Target, the BH0679 protein of Halalkalibacterium halodurans: MGVTYQVEMNAAIETVFRYVSEEDLMREWQCGFMENIYFHKLEGMKRKGATFVQRIHNGRKVEEYAGEIIAFHRPSFYGVRLESDYLTMEIFYRLIETEAGGTIVHFECIPTFNNWYTKAIRPFLHQSLRTMGRKQLEALKACLEQQWQGMPLESRV

Starting design, a 72-residue minibinder: NEDRKDREELMRLLRKLFYLMDKWFALADKLEEGDDDEDEDELEDLERAIFDVLDELDDLMKEIRRRARRSR

Here is the predicted structure of the unmutated complex.
Amino acid sequence: MGVTYQVEMNAAIETVFRYVSEEDLMREWQCGFMENIYFHKLEGMKRKGATFVQRIHNGRKVEEYAGEIIAFHRPSFYGVRLESDYLTMEIFYRLIETEAGGTIVHFECIPTFNNWYTKAIRPFLHQSLRTMGRKQLEALKACLEQQWQGMPLESRV
Amino acid sequence: NEDRKDREELMRLLRKLFYLMDKWFALADKLEEGDDDEDEDELEDLERAIFDVLDELDDLMKEIRRRARRSR
């Protein structure tokens, strides 16, 4: 029972996968994202089971989420679990390459509400997460497509 | 007496929460019918206010649980 949103981007699937899964690239599009701090060094590759703390600035304070990579299948499937005081979210990015060389991004966010008062506002939280997911994917799309706008096809070499 | 004060504060916060949620949904429905930059800023303000109330609720519930453990 998750919140879903789908958008097509004029970007190669490997590029999109990197932008949703690599911290330096996430910083370019994900509003408020600061860092992921991994509890053990991953020698060159992230994988399922890696745990971290994600730090996000929400305009007033830094919030910290306990995170775990729960799916990592380059270039098409990336998933994380993020836990806060209020809720736990499982977030999945499923990527499909188009015939034109672009990418369809299928976003899914599955919330679990940890307290009775978060259960009481479930309709609001569900709608708010949908809006946030849409805004984030549109920001990712804009970020990736902006990289191509400044490079005319005739001048690419 | 403490139980009564806790119950009154809880009810106050819940009434405020549902009031803000009602306004949020009404404004969100309006935005789907047309775009207005002032309405989008108001929606964000409502979301912020809702999360502020959630923080107050969380604080209250932590305090209630803490007092209950000390009593028993």

The site is a largely helical, hydrophobic stretch of the target formed by Trp116, Tyr117, Ile121, Pro123, Phe124 and Leu125. It is bordered by Gln127 and Lys135 and by loops carrying Arg60, Asp85 and Tyr86. Two binder helices lie against it, and the starting design serves as the first lead. All structures and binding effects described here are computed estimates that have not been tested by experiment.

## Mutant 1

Leu10Trp + Arg48Gln has a negative predicted effect. In the lead, binder Leu10 rests on target Trp116, while binder Arg48 only grazes target Arg60. The mutant cannot be placed reliably on the target, so its contacts offer no explanation.

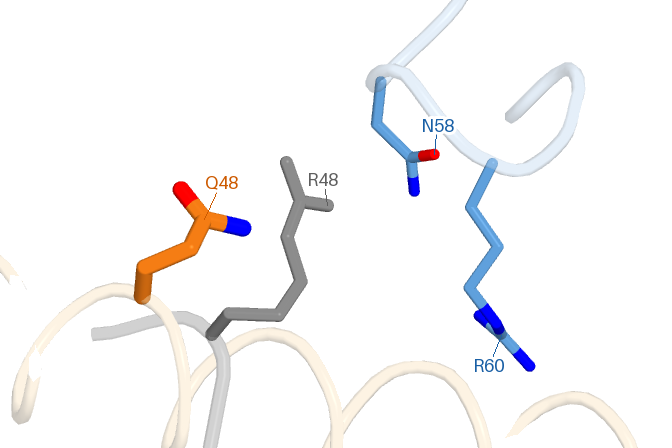
Arg48Gln near target Asn58 and Arg60, with the old side chain in gray, the new one in orange and target residues in blue. These views use one predicted model apiece and draw its polar contacts as dashes; the text follows the consensus of the predictions, so the two can differ.

## Mutant 2

Met21Gln + Trp24Tyr is expected to give a stronger binder and becomes the current lead. Both helix 1 positions keep their target partners: Ile121 and Phe124 for Gln21, and Phe124 and Gln127 for Tyr24. Elsewhere, binder Phe18 reaches target Ala120 and binder Glu47 gains a hydrogen bond to target Ser128, while binder Asp55 loses one to target Tyr86. The more polar pair may let the helices settle differently, but neither mutation can be credited alone.

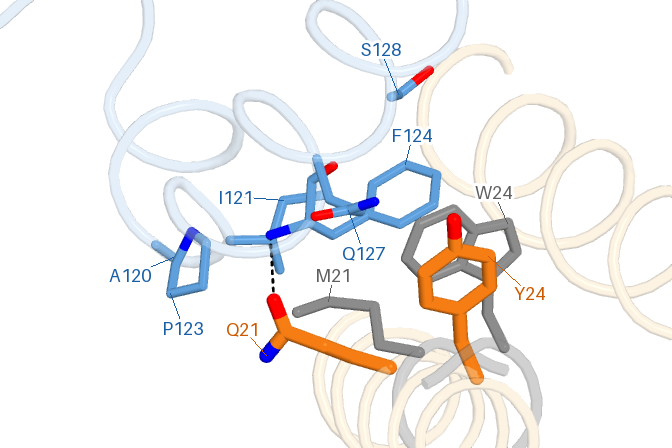
Met21Gln + Trp24Tyr with target Ile121, Phe124, Gln127 and their neighbors.

## Mutant 3

For Leu10Phe + Leu17Phe, the predicted effect is strongly negative. The two helix 1 leucines lie against target Trp116 and Ile121, respectively. Rigid rings may fit these places poorly, although there is no dependable model of the complex to confirm this.

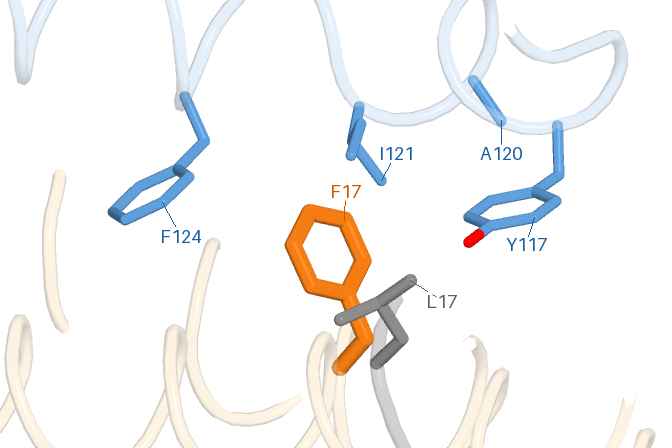
Leu17Phe with target Tyr117, Ala120, Ile121 and Phe124.

## Mutant 4

A much weaker binder is expected from Phe25Tyr + Glu47Lys + Asp58Glu. In the lead, Phe25 touches target Pro123, Phe124 and Gln127, while binder Glu47 and Asp58 hydrogen-bond to target Ser128 and Tyr117, respectively. The mutant's binding mode is uncertain, and the added hydroxyl, reversed charge and longer acid cannot be judged separately.

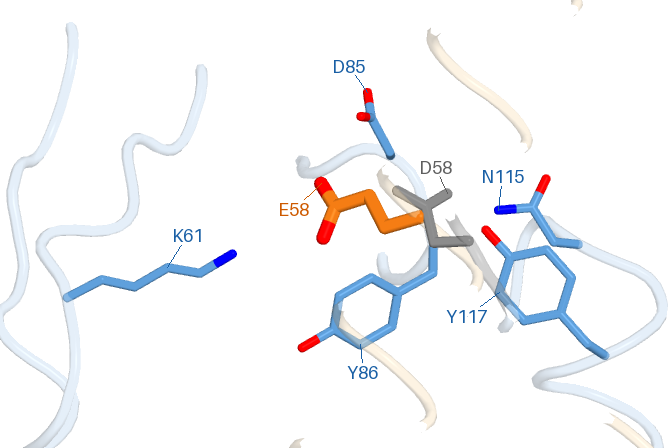
Asp58Glu with target Asp85, Tyr86, Asn115 and Tyr117.

## Mutant 5

Tyr24Ile has a strongly negative predicted effect. The helix 1 tyrosine spans target Phe124 and Gln127, whereas isoleucine reaches only Phe124. Binder Ile50 gains contact with target Ile121, but binder Glu47 loses its hydrogen bond to target Ser128. A short, branched side chain probably cannot replace the broad face of an aromatic ring here.

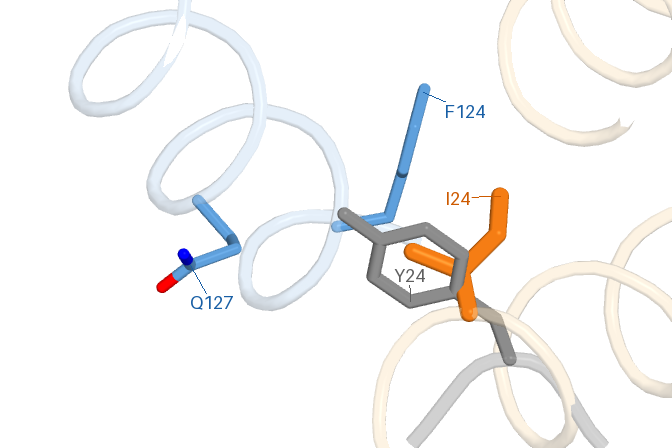
Tyr24Ile beside target Phe124 and Gln127.

## Mutant 6

Glu47Ile is expected to weaken binding. This helix 2 position stays against target Phe124 but can no longer hydrogen-bond to target Ser128. Although binder Asp55 regains its bond to target Tyr86, the result suggests that position 47 benefits from a polar group able to pair with the serine.

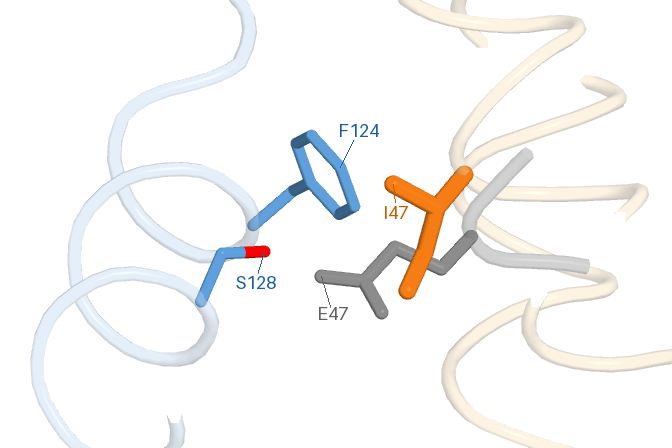
Glu47Ile beside target Phe124 and Ser128.

## Mutant 7

The predicted effect of Leu10Tyr + Glu47Arg + Asp55Asn is strongly negative. Binder Tyr10 hydrogen-bonds to target Trp116 where leucine had packed. Binder Arg47 keeps the bond to target Ser128 and extends to Thr131 and Met132, but brings positive charge close to target Lys135. Binder Asn55 trades a salt bridge with target Arg60 for hydrogen bonds to target Glu63 and Tyr86. Poorer electrostatics may outweigh the added contacts.

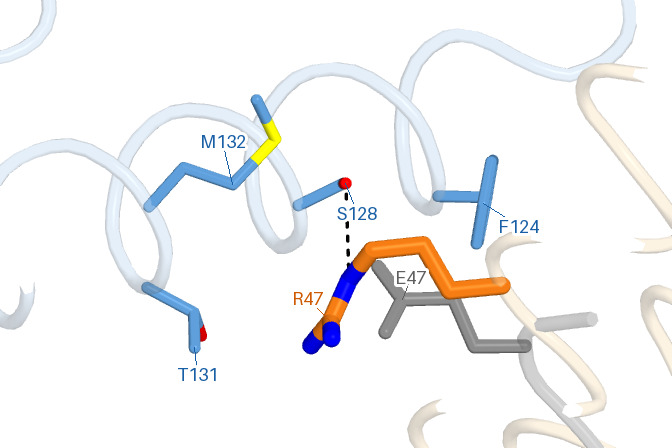
Glu47Arg with target Phe124, Ser128, Thr131 and Met132.

## Mutant 8

Glu47Leu + Leu54Thr is expected to bind much more weakly, and no reliable arrangement of the complex emerges. Leucine cannot reproduce the bond from binder Glu47 to target Ser128. Threonine offers less hydrophobic surface than binder Leu54 presents to target Tyr117 and Ile121, and it is a poorer helix former. Either change could contribute.

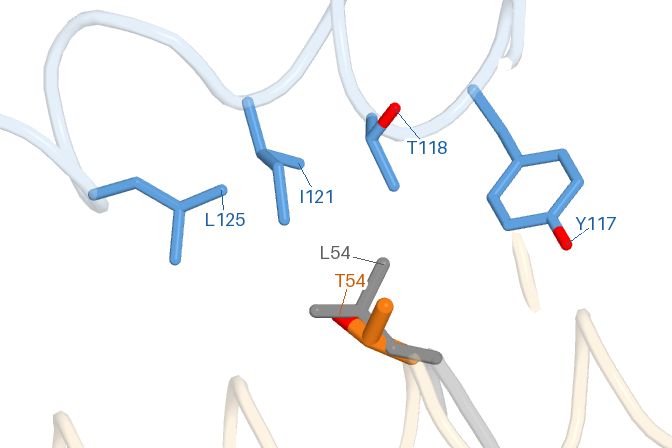
Leu54Thr with target Tyr117, Thr118, Ile121 and Leu125.

## Mutant 9

Leu14Met has a positive predicted effect and is carried forward. On helix 1, leucine touches target Trp116, while the longer, flexible methionine also reaches Tyr117. Binder Leu54 and Asp55 gain packing and hydrogen bonds, respectively, with target Tyr86, although binder Tyr24 slips off target Gln127. A closer fit around the target's aromatic residues is a plausible cause.

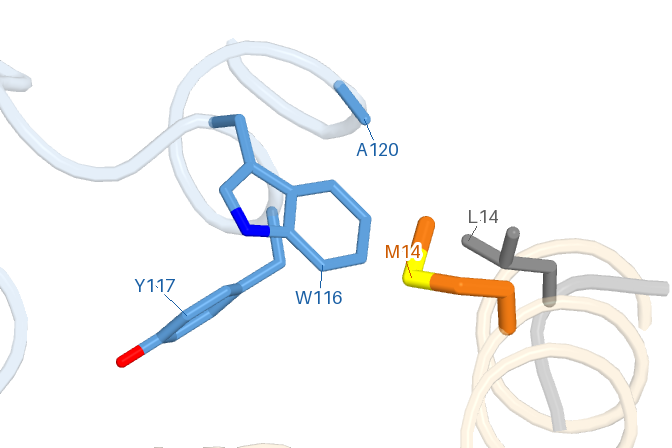
Leu14Met with target Trp116, Tyr117 and Ala120.

## Mutant 10

With Met14Glu + Phe51Thr, a much weaker binder is expected. Binder Glu14 sets a charge against target Trp116 and loses Tyr117. Binder Thr51 gives up the ring's contacts with target Phe124 and Leu125 and merely brushes target Arg60. Both mutations remove hydrophobic packing, which probably accounts for the loss.

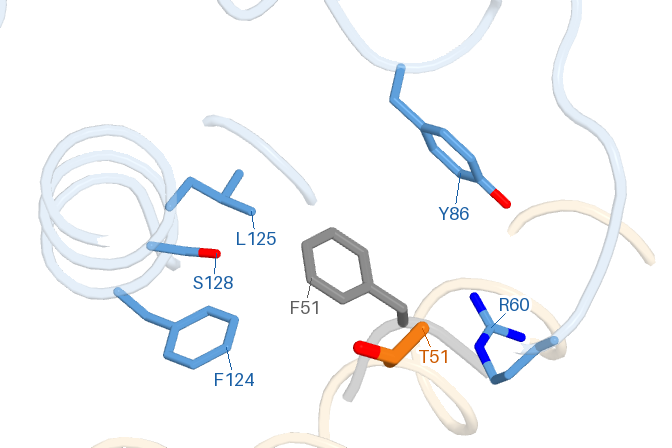
Phe51Thr with target Arg60, Tyr86, Phe124 and Leu125.

## Mutant 11

The predicted effect of Phe25Leu + Asp58His is positive, and both mutations join the current lead. Binder His58 keeps the hydrogen bond to target Tyr117 and lies against Asp85 and Tyr86, removing a negative charge from beside that target aspartate. Binder Leu25 releases target Phe124 but retains Pro123 and Gln127, where binder Gln21, Tyr24 and Ala28 add contacts. Relief of repulsion, closer seating of helix 1, or both may be responsible.

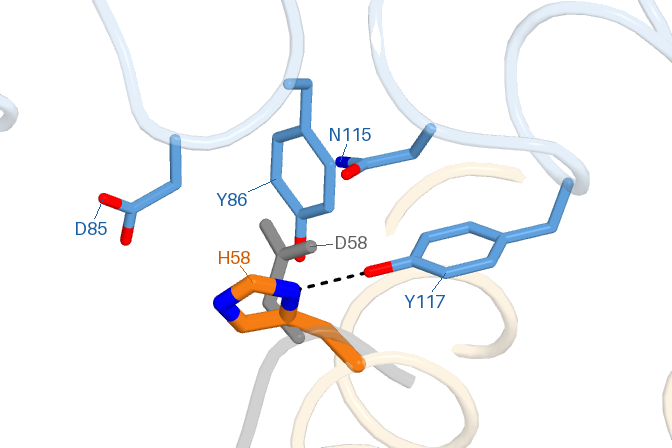
Asp58His with target Asp85, Tyr86, Asn115 and Tyr117.

## Mutant 12

Leu43Gln + Glu47His + Phe51Trp is expected to be a stronger binder and takes over as the current lead. Binder His47 preserves the contacts with target Phe124 and Ser128 and adds Glu154, Arg156 and Val157 at the target's C terminus. Binder Trp51 still covers target Phe124 and Leu125 and now reaches Tyr86, Arg156 and Val157. Both rings hydrogen-bond to the Val157 backbone.

Binder position 43 goes from no steady contact to a glancing one with target Thr131. Engagement of the target's tail by rings that both pack and hydrogen-bond therefore seems the likelier explanation, though no mutation is tested alone.

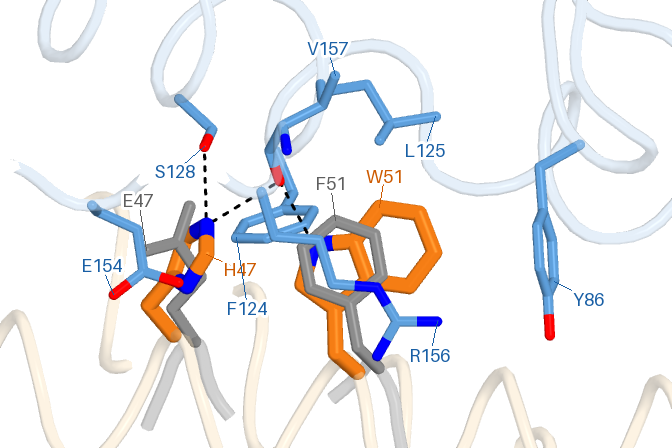
Phe51Trp + Glu47His with target Tyr86, Phe124, Leu125, Ser128, Glu154, Arg156 and Val157.

## Mutant 13

Phe18Ile + Ile50Met + Asp55Pro has a strongly negative predicted effect. Binder Ile18 scarcely reaches target Ala120 and Ile121, which phenylalanine covered, although binder Met50 adds contact with Ile121. Binder Pro55 forfeits a hydrogen bond to target Tyr86 and a salt bridge to Arg156, and binder Trp51 also leaves Tyr86. Proline may compound these losses by distorting helix 2.

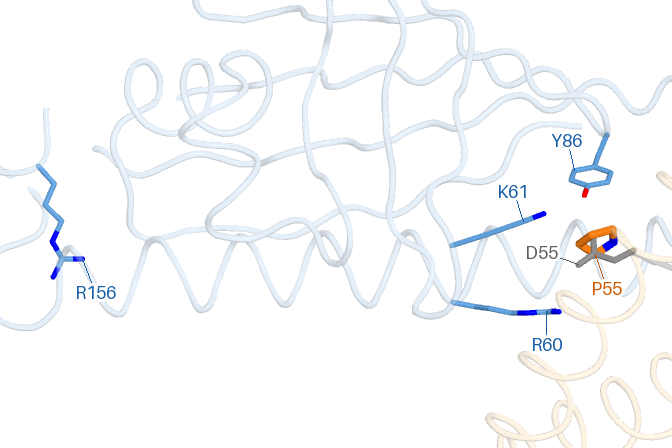
Asp55Pro with target Arg60, Lys61, Tyr86 and Arg156.

## Mutant 14

His58Phe leaves predicted binding about unchanged, so the lead keeps histidine. Phenylalanine stays against target Asp85 and Tyr86 but loses the hydrogen bonds to Asp85 and Tyr117, while binder Leu54 takes up packing on Tyr117. An uncharged ring may matter more here than those bonds.

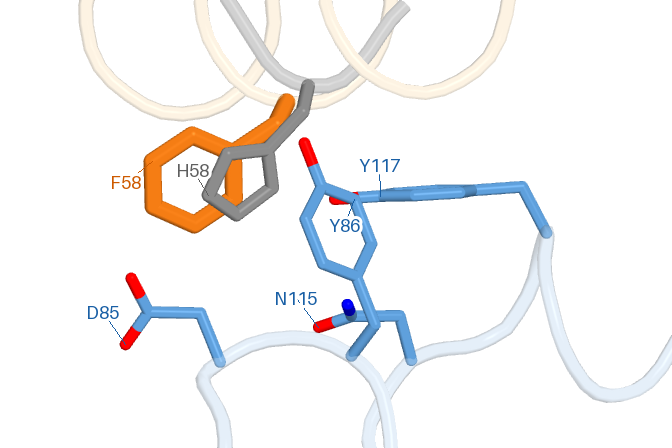
His58Phe with target Asp85, Tyr86, Asn115 and Tyr117.

## Mutant 15

Ile50Leu + Leu54Tyr is expected to be a much weaker binder. In the lead, these helix 2 residues meet target Phe124 and Ile121, respectively. Tyrosine might crowd the center of the interface, but the mutant's placement is too uncertain to show this.

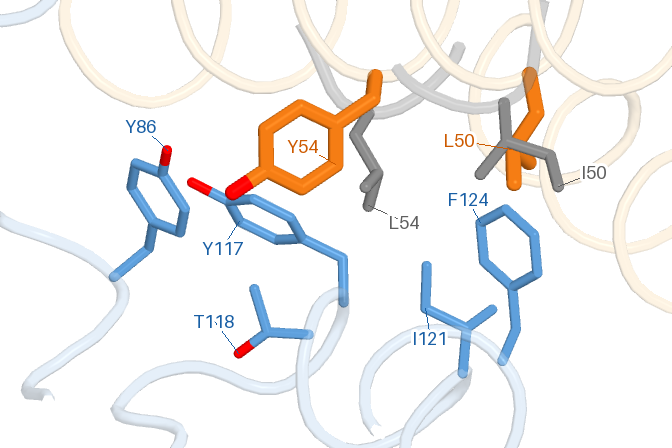
Leu54Tyr + Ile50Leu with target Tyr86, Tyr117, Ile121 and Phe124.

## Mutant 16

The predicted effect of Leu10Pro is roughly neutral, and it is not adopted. Binder Leu10 now only skims target Trp116, whereas proline sits against it. Binder Met14 gains target Tyr117 and Ala120 as binder Leu17 loses target Ile121. These shifts may cancel, and proline may be tolerated because the position is peripheral.

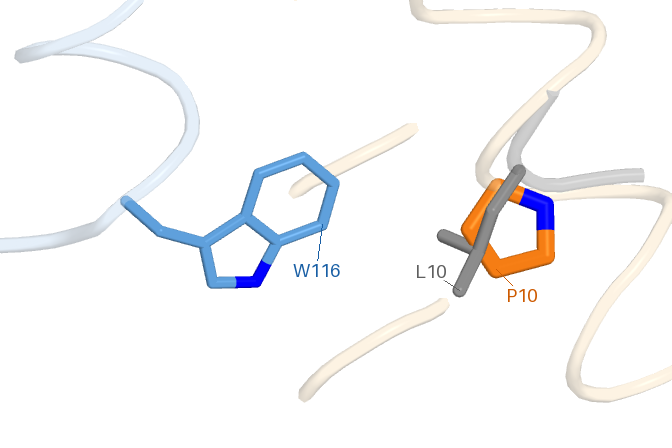
Leu10Pro beside target Trp116.

## Mutant 17

For Leu17Tyr + Ile50Val, the predicted effect is strongly negative. The two positions keep their respective target partners, Ile121 and Phe124. However, binder Phe18 loses target Ala120 and Ile121, and binder Gln21 also loses Ile121. The larger tyrosine may push helix 1 away, though a cost from the smaller valine cannot be excluded.

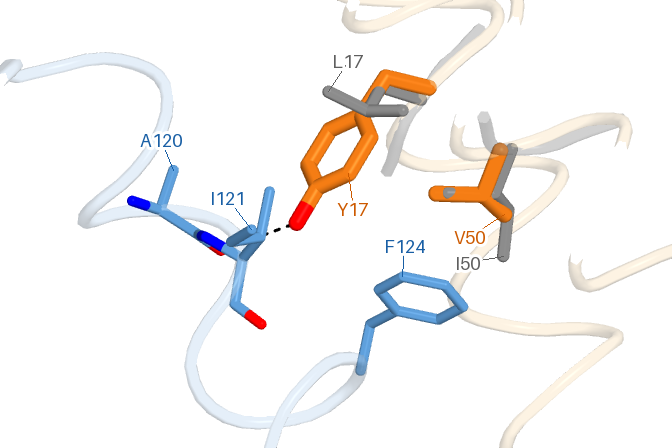
Leu17Tyr + Ile50Val with target Ala120, Ile121 and Phe124.

## Final design and target preferences

The best design is mutant 12, which is expected to be a much stronger binder than the starting design. It carries Leu14Met + Met21Gln + Trp24Tyr + Phe25Leu + Leu43Gln + Glu47His + Phe51Trp + Asp58His.

Final sequence: NEDRKDREELMRLMRKLFYLQDKYLALADKLEEGDDDEDEDEQEDLHRAIWDVLDELHDLMKEIRRRARRSR

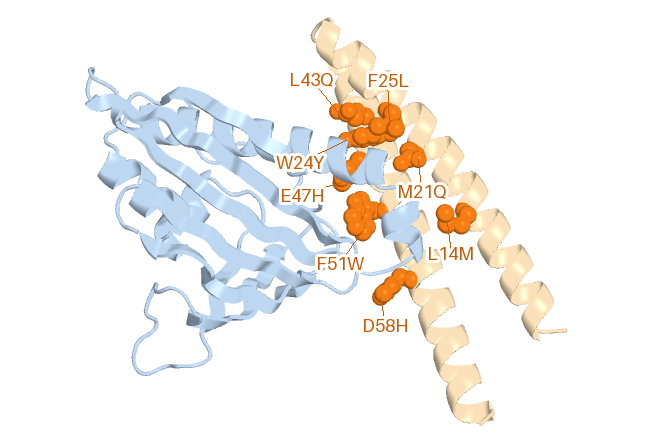
The final complex, with the target in pale blue, the binder in pale orange and side chains that differ from the start as orange spheres.

The predictions favor a closely fitted hydrophobic center. Binder Met14, Leu57 and Met61 cover the target's Trp116 and Tyr117 patch, binder Leu17, Phe18 and Leu54 surround target Ile121, and binder Gln21, Tyr24, Ile50 and Trp51 enclose target Phe124. The preferred side chains are methionine at binder position 14, aromatic rings at 24 and 51, and the original aliphatic residues at 17, 50 and 54.

At the rim, the models favor side chains that combine packing with suitable polarity. Binder His47 pairs with target Ser128 and joins Trp51 in holding the target's tail, while either histidine or phenylalanine at binder position 58 suits target Asp85 and Tyr86. Binder Glu44, Asp52 and Asp55 complement target Lys135, Arg60 and Arg156, respectively.

Single mutations argue against isoleucine at binder positions 24 and 47. With less certainty, because they appear only in combinations, the predictions also disfavor aromatic residues at 10, 17 and 54, negative charge at 14, lysine or arginine at 47, threonine at 51 or 54, and loss of the acid at 55.